Side-chain changes in a minibinder against a Collinsella glycosyl transferase

A phenylalanine sits in a loop of the target, next to a leucine and among a mix of hydrophobic and charged residues. The target is a glycosyl transferase family 8 C-terminal domain-containing protein from Collinsella, and variants of a 66-residue helical minibinder were ranked against it. All structures and outcomes were computed rather than measured, with each ranking reflecting how a prediction model scored the interface.

Target sequence: MHKPIELIATCDGAYLAPLRSAMASCVINNPGESFCLHLLHSTVDEKSLLHMDAYCRYLGVDFCAHGIDRSLFDGAYASKRYPQEVYYRLLAPHVLAGVEGRALYLDPDVLVINPLRPLVEADLKGRAFAAASHLDAAHPVTGINKIRLDTTGAYFNTGVILMDMSVARRAIDPAGMMAYARDHEAEMLFPDQDLFCALYGASTLEVPDKLWNYDARKYTDYLVRTGGESTMAWVMENTSILHFCGRDKPWNVGYHGRFDALYKNYMMIAARAAERAWAEGEERGR

Starting binder: NEELIRIIDEQMASSDPETAKKWGVVKALVESGTATRQEMRELIRDLIKYMRNHGEMATLEKIFSV

Predicted structure:
Amino acid sequence: MHKPIELIATCDGAYLAPLRSAMASCVINNPGESFCLHLLHSTVDEKSLLHMDAYCRYLGVDFCAHGIDRSLFDGAYASKRYPQEVYYRLLAPHVLAGVEGRALYLDPDVLVINPLRPLVEADLKGRAFAAASHLDAAHPVTGINKIRLDTTGAYFNTGVILMDMSVARRAIDPAGMMAYARDHEAEMLFPDQDLFCALYGASTLEVPDKLWNYDARKYTDYLVRTGGESTMAWVMENTSILHFCGRDKPWNVGYHGRFDALYKNYMMIAARAAERAWAEGEERGR
Amino acid sequence: NEELIRIIDEQMASSDPETAKKWGVVKALVESGTATRQEMRELIRDLIKYMRNHGEMATLEKIFSV
């Protein structure tokens, strides 16, 4: 018997539908796993949380919503450029004080298409985190990022972060993190990723992006990088997490990315499940 | 370093004169090999501040999101 996989998400109400698609994909493609989903939010209304709870219950997923008191950050971060939500994923170890083992942070714009257990149980070698980079070590931008952020490691994408929660809780100083963000606002480009890399990059084990944080825009780049190995069939068999990075999102009508049809299929599966879940919940409440 | 200089040259060719001048200073220090890591950091940070203040955030995102 395996312990449930602890998942962490943060989003506003507009991203609950994408989060439902991600959760449907988790459940469908991880048979025999149990999930606990922790949603960290400040703006999701009660009805939307009830819908999400009914949906998760229908899928057999334990759902915990954690409302973040915005006043906790009032004195520590006043910049207009970085909304408070950028901190939630990095504060999850402190918000979720009762979670002591491994937890996996996922952006809501992902699909999980293969097992997660190998990532969840990866040997972190004493590090607080595991994450992937979308830039290889030889890319010139990697060097520029090291200089501008004063780092020595990879530039990690924060859409997928494995956390050892007890180690991460000790590594993250919330007040220090907020001070860093304030003091370095002018050179921040991607607040989530810049902050994570600058403060916690040395505490992060790199994992392969082609497996655990596949940039859905870059199929041809992966194919070239792998010498022809990462065909569509290979991706469907081996990649566990597809990440739909960028401003053009796969739930938009105009989206024409290579994984469009796959995303739309899970979107419809999730929408139908949400309708059924709500209907079942209302019948029970009669 | 050659890949970095290529990126700089592309930005210099497509930028307004003041931004191109700032990239030129970075290029000269990269080519000379005499800049300390801290000096390079300060120049890159100053360039980012300049471009942000002049509405070039989309350009910066493109450069650094590769």

The first candidate, R52K in the binder's third helix, ranked better than the start. The starting design could not be placed reliably on the target, so the arginine's contacts were unknown. The lysine hydrogen-bonded to target Y82 and the backbone of E185, A186 and M188. Its compact amino group may have suited this cluster of oxygens, despite the nearby positive charge of target R81. R52K was carried forward.

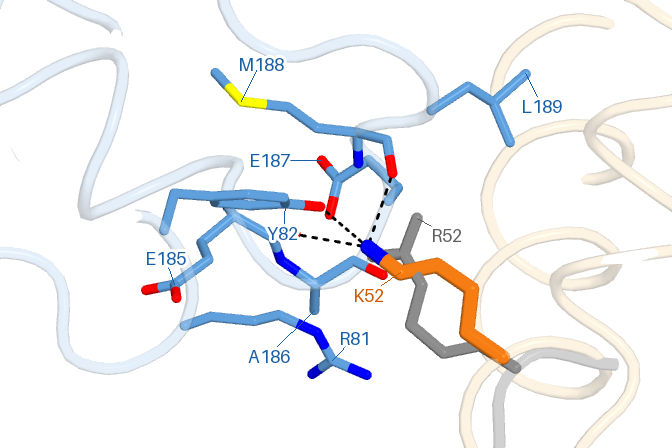
R52K near target R81, Y82 and E185 to L189, with the old side chain gray, the new one orange and target residues blue. These views use one predicted model apiece and draw its polar contacts as dashes; the discussion ignores those that don't recur across predictions.

M40L/S65G ranked about level with the best design so far. In the third helix, leucine rested against target I147, which methionine had only brushed, while position 65 in the binder's tail stayed at the fringe of the interface. Binder E61 gained a salt bridge to target R81, but the added contacts brought no clear benefit, and neither change was kept.

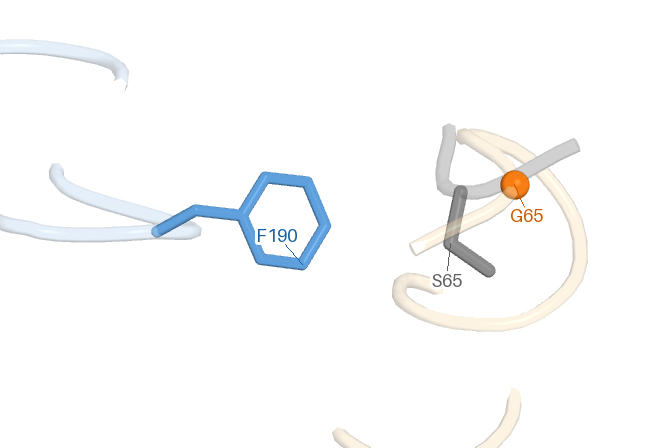
S65G beside target F190.

R37L/I48N, both in the third helix, was far inferior by the score. R37 had formed a salt bridge with target D150 and hydrogen bonds to the backbone of K146 and T151, while I48 had lain against target E187 and L189. The candidate had no dependable placement. Losing either the polar anchor or the hydrophobic packing could have been responsible.

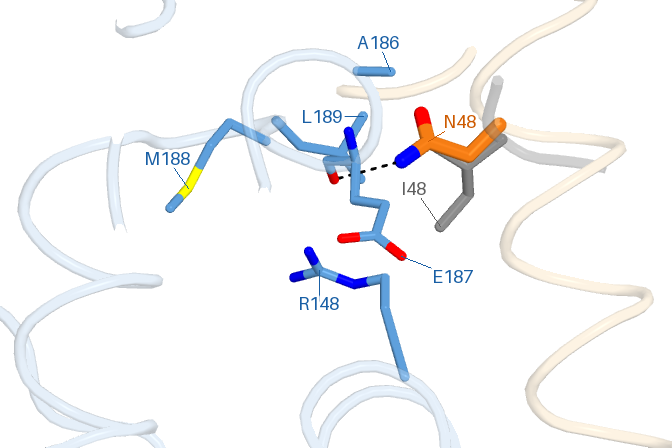
I48N with target R148, E187 and L189.

E3I/F64H ranked worse, and its position on the target was uncertain. E3 in the first helix had touched target P140, and F64 in the fourth had nestled among target V141, I144, L189 and F190. A more polar histidine seemed a poor match for that oily patch, though its effect could not be separated from that of E3I.

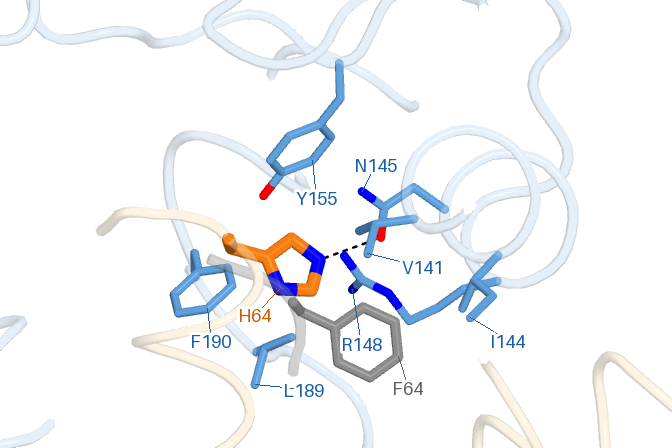
F64H among target V141, I144, L189 and F190.

With E3Q/M40R, the ranking hardly moved, and the pair was left behind. Glutamine met target P140 as glutamate had, and arginine, like methionine, only grazed target I147. Both binder positions appeared to tolerate a different charge.

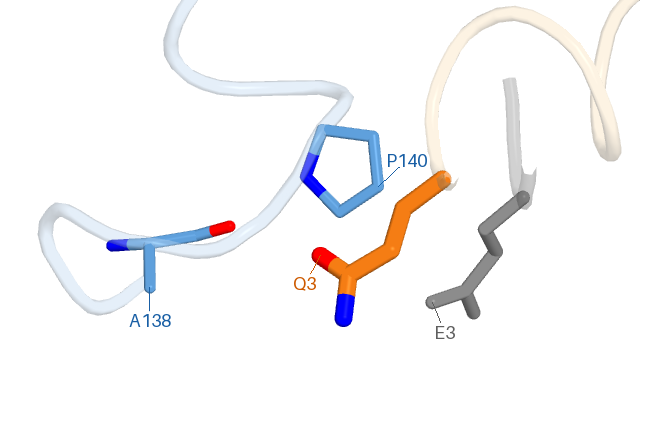
E3Q next to target A138 and P140.

R41W/R45K, in the third helix, was inferior by the score. R41 had stretched along target I147, R148 and D150, hydrogen-bonding to the R148 backbone. R45 had made a salt bridge with target E187 and a hydrogen bond to H184. No reliable arrangement emerged for the candidate. Tryptophan may have been too bulky, or lysine unable to reproduce arginine's bonds.

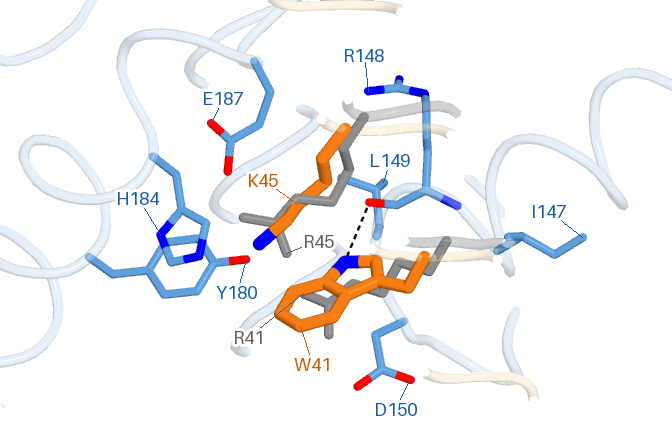
R41W/R45K with target I147, R148, D150, H184 and E187.

I48M alone ranked worse. Isoleucine's packing against target E187 and L189 gave way to an uncertain placement of the whole binder. Since methionine is also hydrophobic, shape probably mattered here, and a flexible chain may have filled the space less well than a branched one.

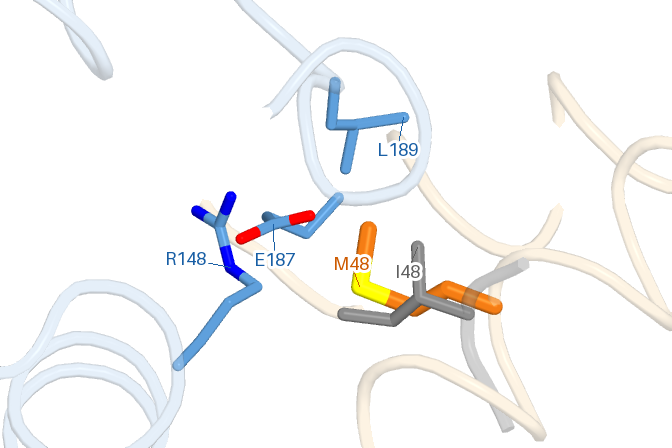
I48M beside target R148, E187 and L189.

Another single change, F64V, ranked far worse and left no trustworthy model of the complex. Valine is hydrophobic but much smaller than phenylalanine, and it probably could not span the gap from target V141 and I144 to L189 and F190.

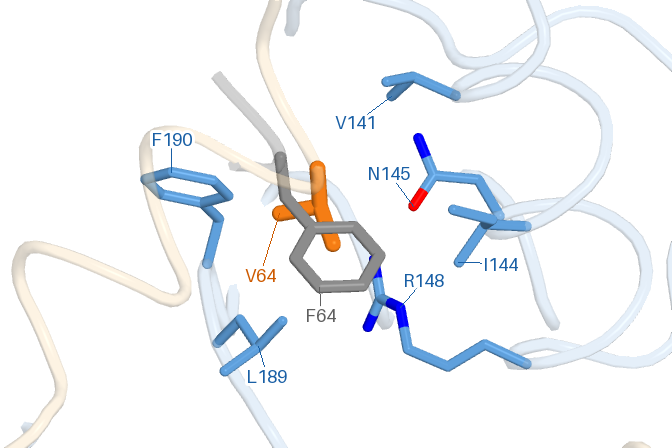
F64V with target V141, I144, L189 and F190.

L4F/I48N was far inferior by the score, again without a settled placement. L4 in the first helix had leaned on target I144, where a ring might have been crowded. Both candidates carrying I48N had now fallen sharply, which suggested, without isolating it, that a small polar residue was ill suited to lying against target L189.

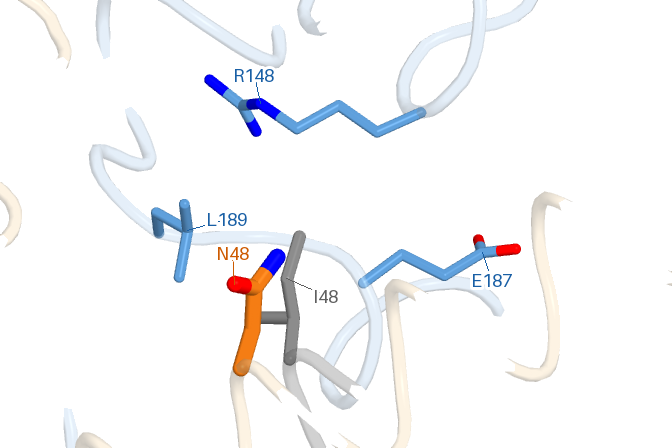
I48N near target R148, E187 and L189.

I7F/R45D ranked far better and joined R52K in the best design so far. In the first helix, I7 had made no consistent contact, whereas F7 reached target P140, V141 and I144. D45 gave up arginine's bonds to target H184 and E187 and set a negative charge beside E187, and binder R41 stopped packing against target D150. The ring's new hydrophobic contacts seemed the likelier source of the gain, but neither change was tested alone.

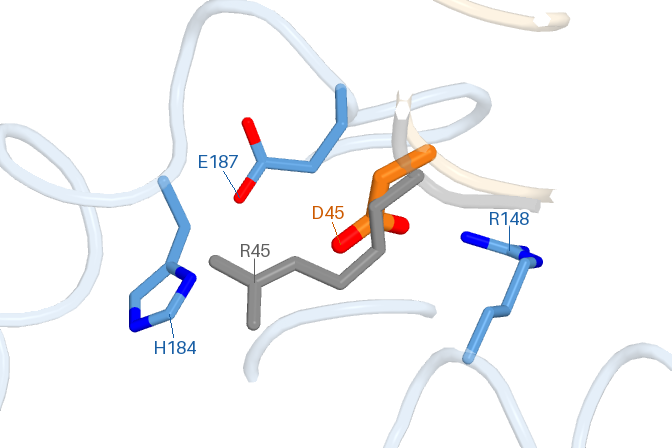
R45D with target R148, H184 and E187.

E61D/I63L, two conservative changes in the fourth helix, ranked far worse. E61 had rested on target F190 and formed a salt bridge with R247, and the shorter aspartate scarcely reached either. Position 63 only skimmed target V141 with either side chain, while binder M57 lost contact with target L189. The contacts pointed to glutamate's length as the more probable issue.

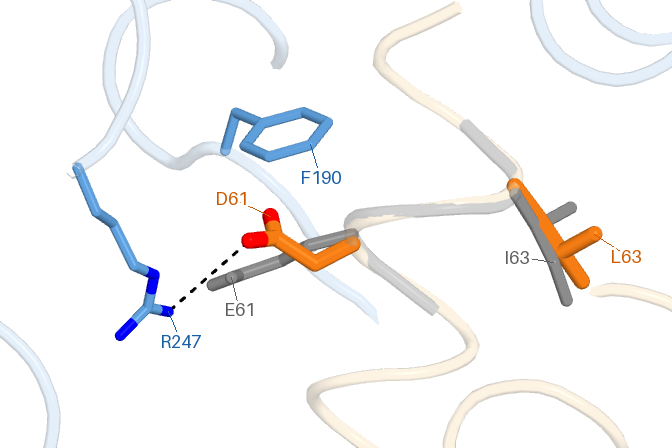
E61D/I63L near target F190 and R247.

By the score, R37D was inferior. Arginine's salt bridge to target D150 and its hydrogen bonds to the K146 and T151 backbone disappeared, leaving a faint touch on I147. Binder R41 also came away from target I147. A short acid was presumably unable to reach those partners, and D150 may have repelled it.

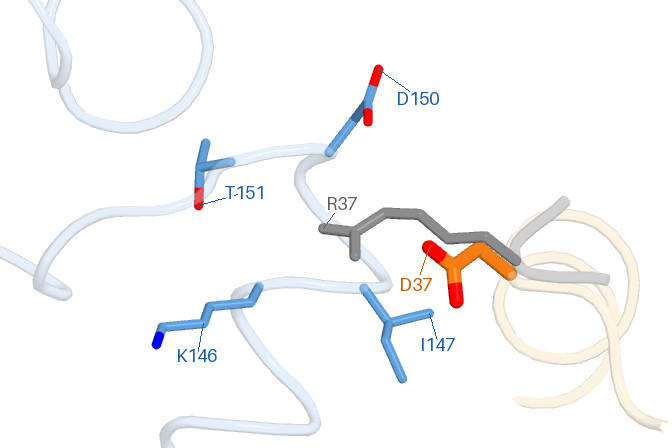
R37D beside target K146, I147, D150 and T151.

The candidate with I48H/S65V ranked far worse. Histidine kept contact with target L189 but not E187, and valine in the tail settled against target L135 and K218. Packing shifted elsewhere too: binder A58 gained target R247, for instance, while binder I44 lost target R148. A polar group at 48 was again a plausible cost, although valine could have contributed.

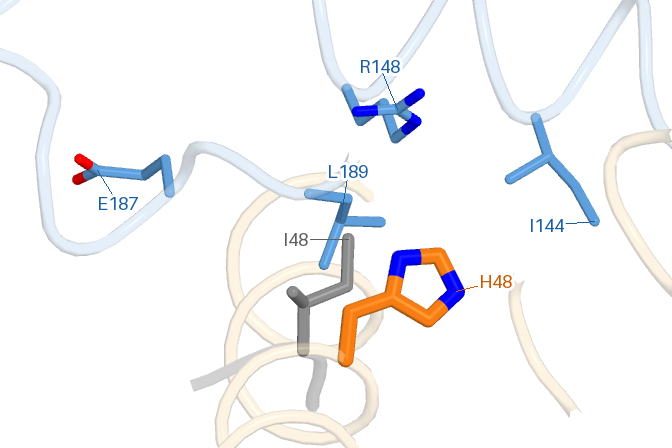
I48H among target I144, R148, E187 and L189.

F64M was inferior to the best design so far by the score. Methionine touched the same target residues as phenylalanine had in this design, V141, I144 and L189, so the contacts did not explain the drop.

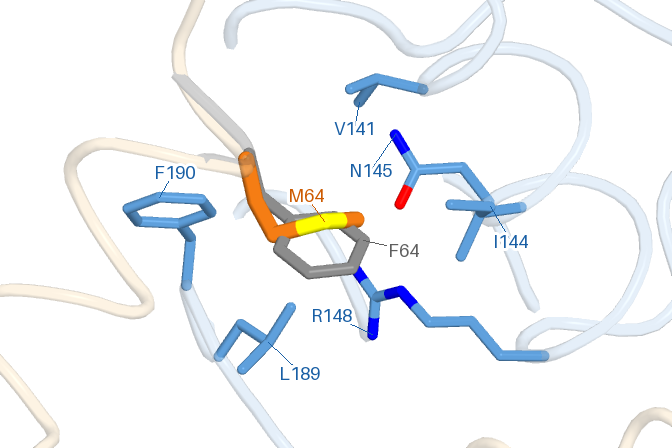
F64M with target V141, I144, L189 and F190.

N53H, in the third helix, left the ranking essentially unchanged and was not adopted. Asparagine's hydrogen bond to target R81 vanished, and histidine found no lasting partner. That bond may have been dispensable, or offset by new packing between binder K52 and target Y77.

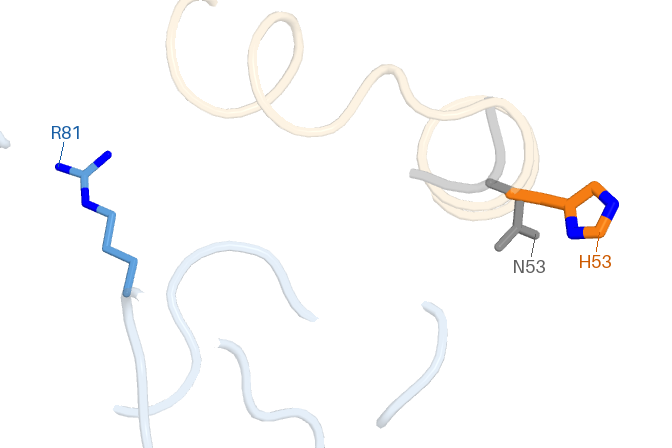
N53H next to target R81.

R41K/I48F was superior by the score, and both changes were carried forward. K41 kept the hydrogen bond to the target's R148 backbone but shed arginine's packing. F48 held on to target L189 and exchanged E187 for I144 and R148. Around it, binder K52 gained contact with target L189 as binder M57 and L60 lost theirs. A large, rigid, nonpolar ring may have linked the target's helix and loop in a way that asparagine, methionine and histidine could not, though R41K's share remained unknown.

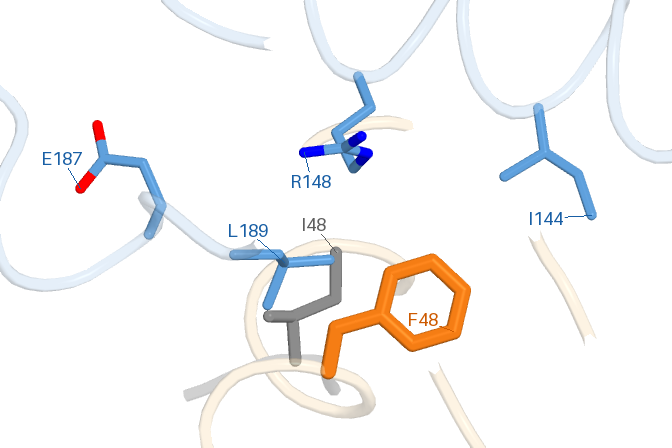
I48F among target I144, R148, E187 and L189.

K49V/F64M ranked better and became the best design so far. In the third helix, V49 lay against target E187, where lysine had met A186. M64 kept target N145 and F190 and added Y155, leaving V141, I144 and L189. Binder S65 gained target H134, while binder R37 lost its bonds to target D150 and T151. Because F64M alone had ranked worse earlier, either V49 outweighed its cost or methionine suited the new surroundings, perhaps because F48 now covered target I144 and L189.

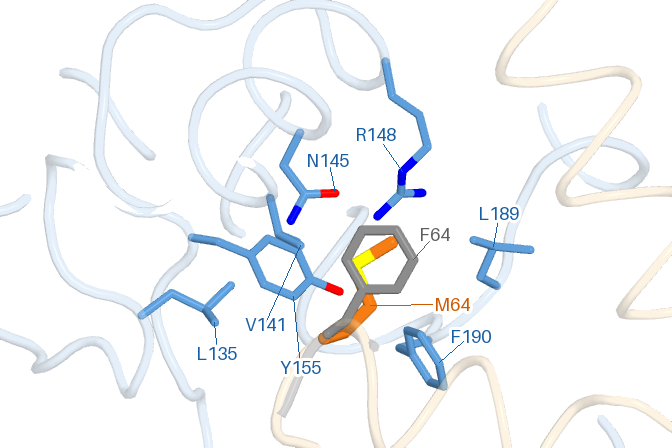
F64M with target N145, Y155, L189 and F190.

The best design overall carried I7F/R41K/R45D/I48F/K49V/R52K/F64M. It ranked far better than the start and had a confidently predicted interface.

Final binder: NEELIRFIDEQMASSDPETAKKWGVVKALVESGTATRQEMKELIDDLFVYMKNHGEMATLEKIMSV

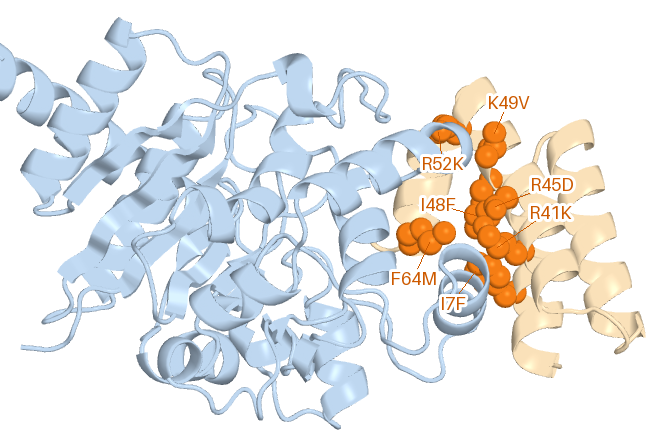
The whole final complex, with the target pale blue, the binder pale orange and side chains that differ from the start as orange spheres.

For this target, the predictions favored broad hydrophobic coverage of the helix bearing P140, V141, I144 and I147 and of the loop bearing L189 and F190. Binder L4, F7, M40, I44 and I63 covered the helix, M57, L60 and M64 gathered around target F190, and F48 spanned the two. Phenylalanines at 7 and 48 each arrived in a pair that ranked higher. Position 64 called for a large hydrophobic side chain, with the choice of phenylalanine or methionine apparently depending on its neighbors.

Around that core, the predictions favored long charged side chains on the binder: lysine at 52, arginine at 37 and lysine or arginine at 41 to hydrogen-bond with the target's backbone, and glutamate at 61 to reach target R81 and R247. Binder positions 3, 40 and 53 tolerated some variation. The changes to avoid, by these rankings, were valine at 64, aspartate at 37 and methionine at 48 and, on the weaker evidence of paired changes, polar residues at 48 or 64, tryptophan at 41 and a shortened acid at 61.